# A minibinder against a SnoaL-like polyketide cyclase

The target was a SnoaL-like polyketide cyclase from *Planktomarina temperata*.

Target sequence: MVLSSVKSALNNALVRDSMNCNTFRLKQWWRIIMTAEEIVMGGYAAFGSGDMEALGKIYHPECKTTFHGSHALGGEYVGFQDLLTNMLARLNDAWPGFNLSVDKVVSDDTNVCVFCTFTADGGLSGKGVHSFVVENGLEVSFDLYWDSAYWAEHCKI

Starting binder: SPLDEILAKFSPEDREEFEKLASDFAKAREDYHKNRGDYDKTVTDFAKASIKMEDFFDKMDAKNA

This is the structural model for those sequences.
Amino acid sequence: MVLSSVKSALNNALVRDSMNCNTFRLKQWWRIIMTAEEIVMGGYAAFGSGDMEALGKIYHPECKTTFHGSHALGGEYVGFQDLLTNMLARLNDAWPGFNLSVDKVVSDDTNVCVFCTFTADGGLSGKGVHSFVVENGLEVSFDLYWDSAYWAEHCKI
Amino acid sequence: SPLDEILAKFSPEDREEFEKLASDFAKAREDYHKNRGDYDKTVTDFAKASIKMEDFFDKMDAKNA
Repeated sequence: MVLSSVKSALNNALVRDSMNCNTFRLKQWWRIIMTAEEIVMGGYAAFGSGDMEALGKIYHPECKTTFHGSHALGGEYVGFQDLLTNMLARLNDAWPGFNLSVDKVVSDDTNVCVFCTFTADGGLSGKGVHSFVVENGLEVSFDLYWDSAYWAEHCKI
Repeated sequence: SPLDEILAKFSPEDREEFEKLASDFAKAREDYHKNRGDYDKTVTDFAKASIKMEDFFDKMDAKNA
């Protein structure tokens, strides 16, 4: 049953999208059957394992990331290289021992809301939501909604 | 069907590999959605299965280039 559902979904995607009925680009057709939630959660697996090359592949080149808050990492980042270099790579500097776990995911065809618990050294703990928009298998926007007063108070940088 | 037409062009070995990888992906996808409280393992397994399918399609695209 599960195998037939994957083949049926792939075939339906091929029929629905005439631009992608090209027999030379099977990889693009595969991407179409992945849901927005599945794309985003693959990113969390890549982030958790430190695979930044894999993580970067799911970002649109102009993906706008907004870390809401007035702490050192608060602001906007455009594209994955900016996000990686100026935000993701600095999380442990800002909050030594930083860790993230996923509590719940709520999504529709294009929107994914990931409910997270964040922890760090010194007994720090807080809740937040990461909000993504996915278009054509790529993240095009990423918004972080943390308890900004709490994390700003404890930010080391 | 468009998928059957594509698969008909595969060697028997490549068709068998497609069926295995698609089955593994479908199982991992089902496990992810069934076990949503265990995101670390199910997401990792699902991501690995997806990458293997992507690599397979890259291989097939190269053969058709």

All structures and binding effects here came from computation, not measurement.

## The helices and the connecting loop

Under the first change, glutamate in place of the binder's Asp58, predicted binding was essentially unaffected. Either acid formed a salt bridge with the target's Lys27, so the extra length apparently added little. The starting design remained our reference, the best so far.

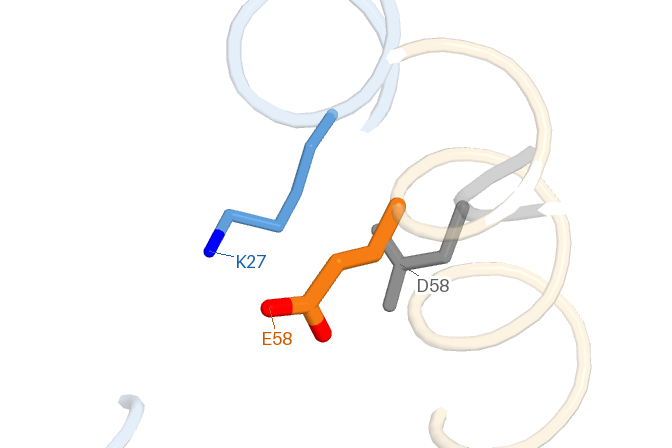
Glutamate in place of Asp58 beside target Lys27, with the old side chain gray, the new one orange and target residues blue. In every panel, a dashed line is a polar contact in that particular model; the text goes by what most predictions agree on, which may be fewer bonds.

With arginine in place of Glu19 and tyrosine in place of Phe25, both on the binder's second helix, the modelled complex seemed more loosely bound. Reversing the charge removed a salt bridge to target Lys7, while the tyrosine kept target Val6 and Trp30 but lost Met34. Either could have been responsible.

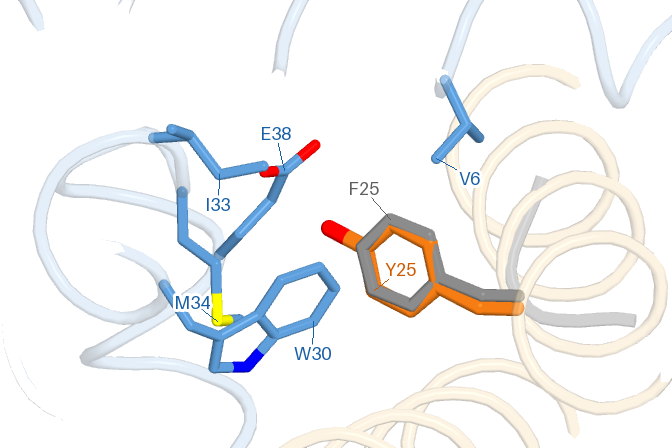
Tyrosine in place of Phe25, with target Val6, Trp30, Ile33, Met34 and Glu38.

For the variant with lysine in place of Ile6, on the binder's first helix, the predicted strength of binding grew. Isoleucine had rested against target Leu14 and Leu26; lysine lay against Phe24 instead, and the binder's Phe57 picked up target Leu10. Those contacts did not clearly explain the gain. This variant became the reference.

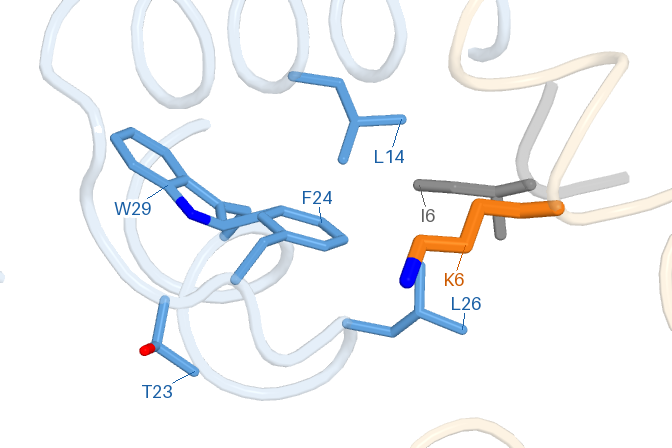
Lysine in place of Ile6, with target Leu14, Thr23, Phe24, Leu26 and Trp29.

With glutamine in place of the binder's Arg36 and serine in place of Phe46, predicted affinity was seemingly far lower than the reference's. The complex could not be modelled reliably. Arg36, in the loop, had paired with target Glu37 and hydrogen-bonded to the Val105 backbone, while Phe46, on the third helix, had leaned on Glu38. A charge and a large ring went together, so we could blame neither alone.

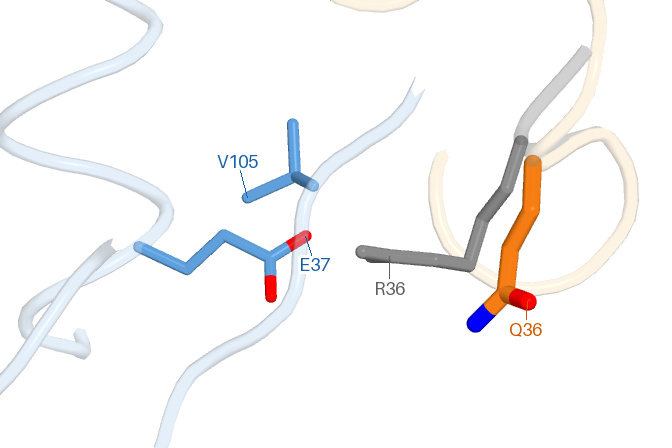
Glutamine in place of Arg36, with target Glu37 and Val105.

## The third helix and its neighbors

With methionine in place of the binder's Asp40, predicted binding fell. The aspartate had no steady partner, and methionine only grazed target Tyr44, Ala45 and Val102. Perhaps it stayed too exposed for a greasy side chain to pay off.

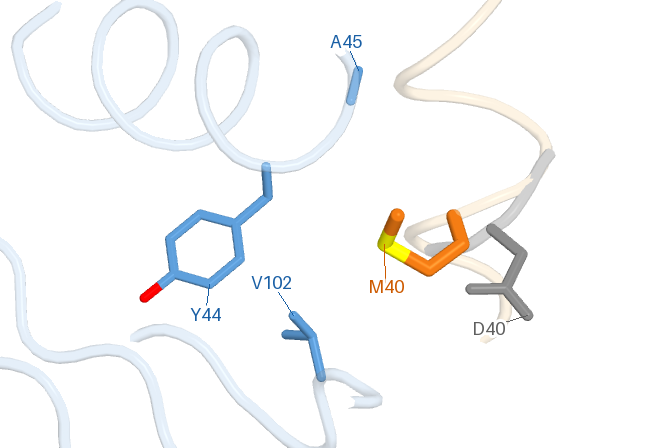
Methionine in place of Asp40, with target Tyr44, Ala45 and Val102.

Under a change to arginine in place of the binder's Met53, computed binding was far worse. Methionine had nestled against target Trp30, whereas arginine merely brushed Leu10, Trp30, Ile33 and Met34. A charge was probably unwelcome in such nonpolar surroundings.

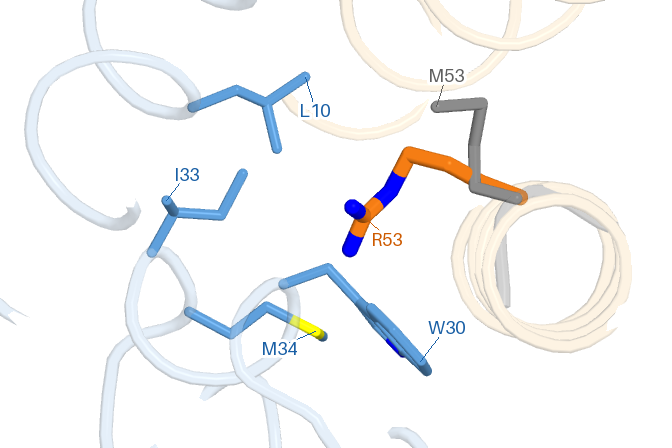
Arginine in place of Met53, with target Leu10, Trp30, Ile33 and Met34.

With phenylalanine in place of the binder's Tyr32 and leucine in place of Asp61, the predicted complex seemed much more loosely bound. Phenylalanine, lacking a hydroxyl, lost the hydrogen bond to target Glu37. Leucine touched target Thr23 and Phe24, but gave up the aspartate's salt bridge to Arg25 and its hydrogen bonds to the backbone of Leu26 and Lys27. Either polar loss might have mattered.

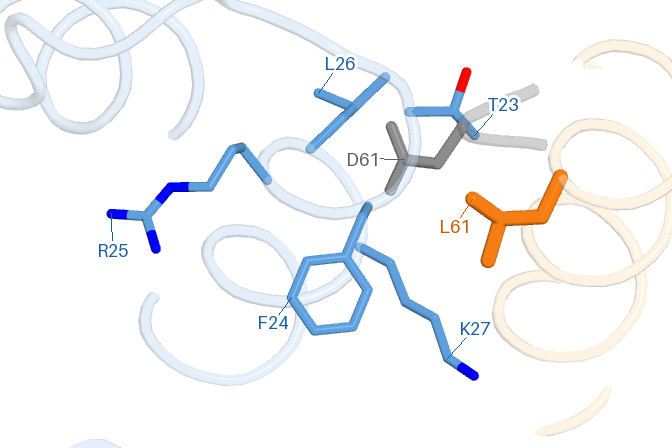
Leucine in place of Asp61, with target Thr23, Phe24, Arg25, Leu26 and Lys27.

For the variant with alanine in place of the binder's Val43 and glutamate in place of Asp58, the computed strength of binding grew greatly. Alanine still touched target Met41, and glutamate still touched Lys27, though without the salt bridge. Elsewhere, the binder's Phe25 moved from target Trp30 to Trp29, and its Lys6 reached Leu14.

Glutamate alone had been neutral earlier, hinting that the smaller residue at 43 let the helix settle better, but alanine was never tried by itself. Both changes joined Lys6 in the new reference.

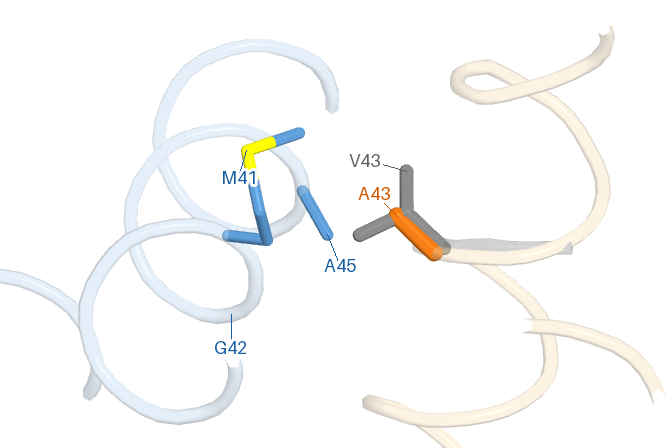
Alanine in place of Val43, with target Met41, Gly42 and Ala45.

With phenylalanine in place of the binder's Tyr32 and glycine in place of Ser50, modelled affinity was seemingly far below the reference's. The hydrogen bond to target Glu37 disappeared again. Serine had only skimmed target Trp29 and Met34; glycine made a backbone hydrogen bond to Trp30, but glycine also tends to destabilize helices. We could not separate the effects.

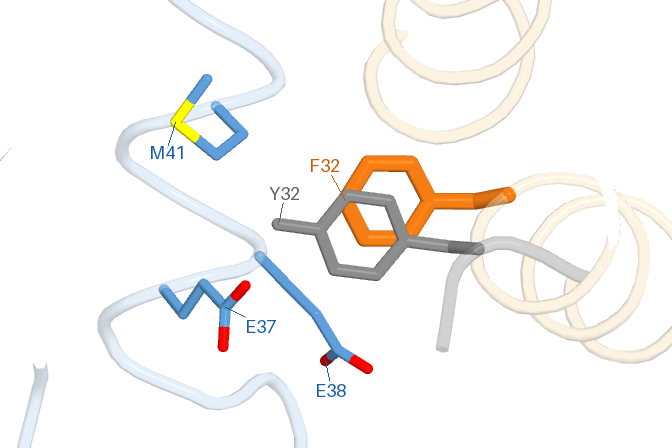
Phenylalanine in place of Tyr32, with target Glu37, Glu38 and Met41.

With methionine in place of the binder's Asp40, now on the newer reference, predicted binding fell sharply. Where aspartate had no lasting contact, methionine settled against target Tyr44. However, the binder's Phe25 and Met53 lost target Trp29, and its Phe57 lost Leu26. The added contact may have come at the expense of packing elsewhere.

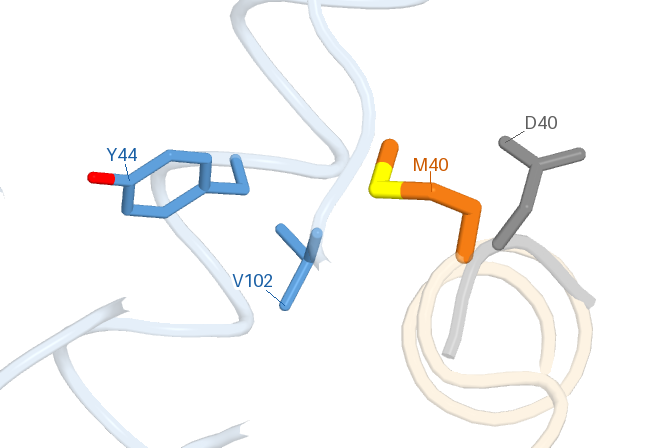
Methionine in place of Asp40, with target Tyr44 and Val102.

Under a change to methionine in place of the binder's Phe57, modelled binding was worse. The ring had spanned target Leu10, Leu26 and Trp29, and methionine kept only Trp29. A slender, flexible chain probably could not fill this hydrophobic patch as well.

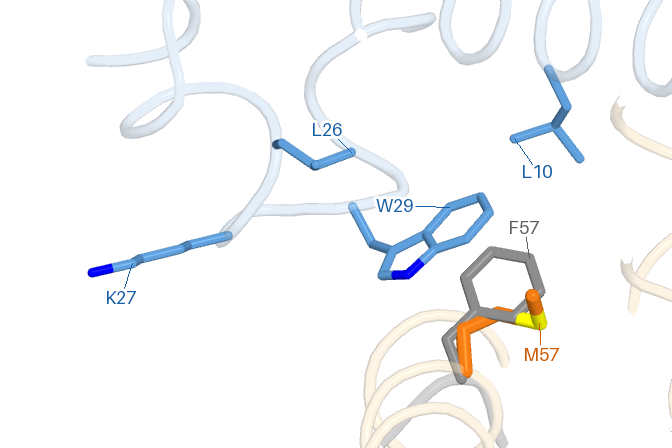
Methionine in place of Phe57, with target Leu10, Leu26, Lys27 and Trp29.

## The first and second helices

With glutamate in place of the binder's Tyr32, the computed complex seemed far more loosely bound, and no trustworthy arrangement emerged. Tyrosine had hydrogen-bonded to target Glu37 and covered Met41. Glutamate removed the ring and probably set one negative charge against another. Like phenylalanine, it had no hydroxyl to offer Glu37.

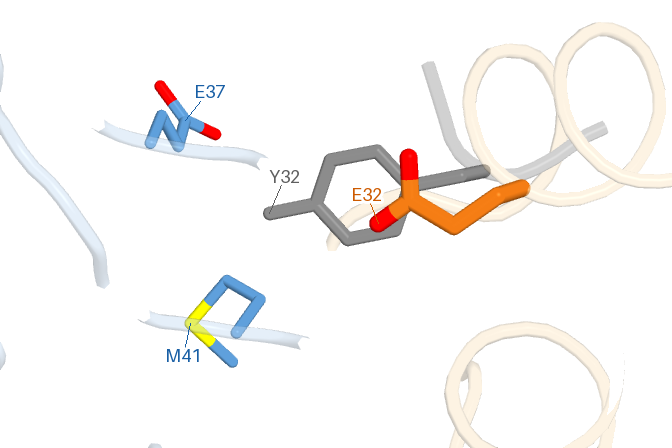
Glutamate in place of Tyr32, with target Glu37 and Met41.

For the variant with methionine in place of the binder's Leu3 and isoleucine in place of Phe25, the predicted strength of binding shrank markedly. Methionine traded target Lys7 for Leu10 while keeping Asn11 and Leu14. Isoleucine held target Val6 and Trp29 but lost Ile33. Its shorter reach was a plausible cause, though neither change was isolated.

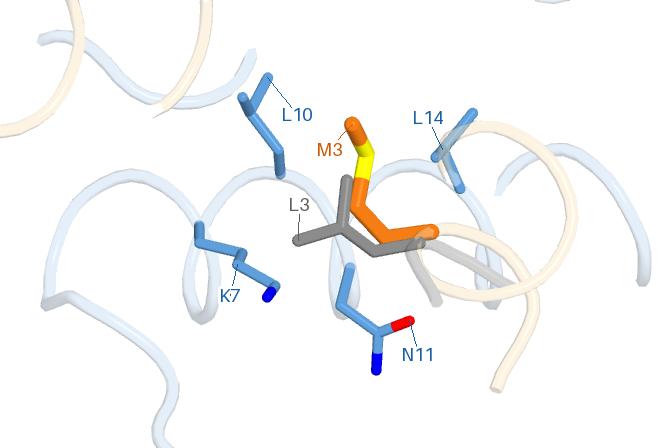
Methionine in place of Leu3, with target Lys7, Leu10, Asn11 and Leu14.

With methionine in place of the binder's Phe25 and phenylalanine in place of Thr44, expected affinity was seemingly far lower than the reference's. Methionine gained target Leu10 but lost Trp29. Threonine had scarcely met target Ala45, whereas the new ring pressed on Ala45 and Ala54. The whole binder shifted, and its Leu3 no longer rested on target Asn11. Either the added bulk or the missing ring could have displaced it.

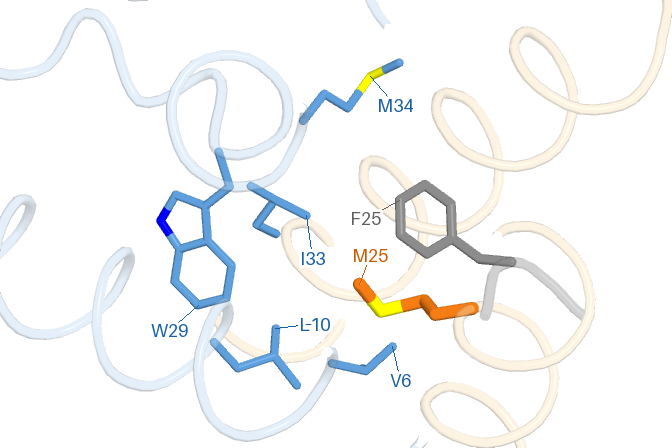
Methionine in place of Phe25, with target Val6, Leu10, Trp29, Ile33 and Met34.

With threonine in place of the binder's Ala26 and histidine in place of Arg29, predicted binding fell steeply. Threonine touched target Val2, as alanine had. Histidine hydrogen-bonded to target Glu38, but lost arginine's salt bridge there and its bond to the Ile33 backbone. Being shorter and mostly neutral, it may have been a poor substitute, although threonine also suits helices less well than alanine.

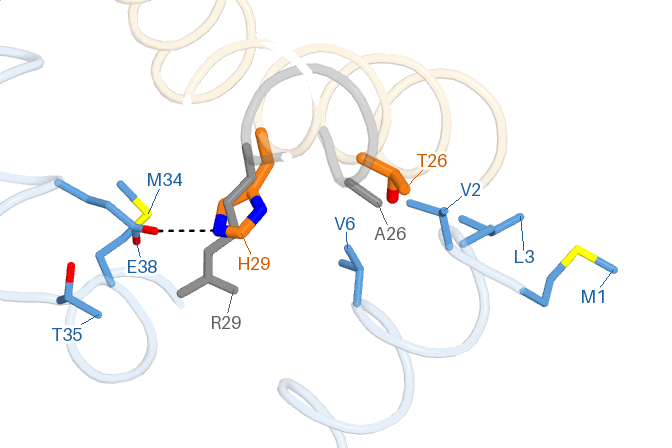
Histidine in place of Arg29 and threonine in place of Ala26, with target Val2, Val6, Met34 and Glu38.

Under the pairing of alanine in place of the binder's Leu3 with aspartate in place of Glu58, computed binding was far worse. Alanine kept the backbone hydrogen bond to target Asn11 but no longer reached Leu14. Aspartate regained the salt bridge to target Lys27, while the binder's Glu19 lost its own to Lys7. The earlier tie between the acids made lost leucine packing the likelier explanation, without establishing it.

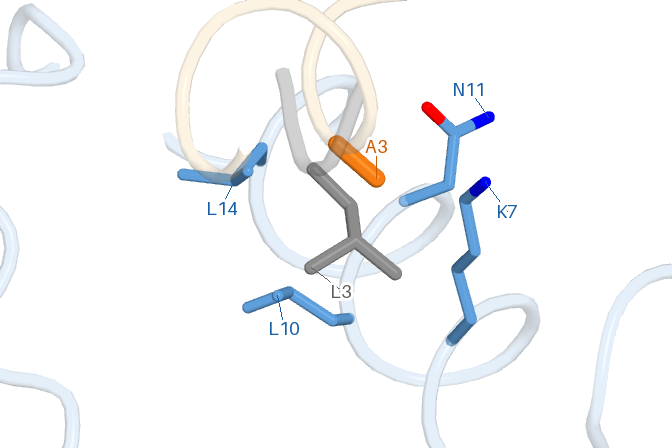
Alanine in place of Leu3, with target Lys7, Leu10, Asn11 and Leu14.

## The interface as a whole

The best design carried Lys6, Ala43 and Glu58. It was predicted to bind far better than the start, and its interface was modelled with confidence.

Final binder: SPLDEKLAKFSPEDREEFEKLASDFAKAREDYHKNRGDYDKTATDFAKASIKMEDFFEKMDAKNA

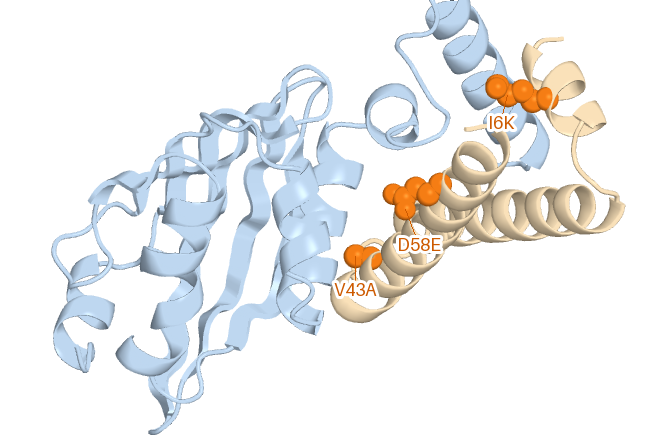
The final complex, with the target pale blue, the binder pale orange and the changed side chains as orange spheres.

The predictions favored large hydrophobic side chains over the target's Val6, Leu10, Leu14, Leu26, Trp29 and Ile33. Support was most direct for the binder's Phe57 and Met53; Phe25 and Leu3 were only changed alongside other residues.

Facing the target's acidic Glu37 and Glu38, they favored hydrogen-bond donors and positive charge: the binder's Tyr32 and, less certainly, Arg29 and Arg36. Binder acids at 19 and 61 appeared to suit target Lys7 and the backbone of Leu26 and Lys27. Lysine was preferred to isoleucine at binder position 6, and a small residue at 43, paired with glutamate at 58, fared well.

The models argued against a positive charge at binder position 53, an acid at 32, a slimmer side chain at 57, and methionine at 40, even when it added contact with the target.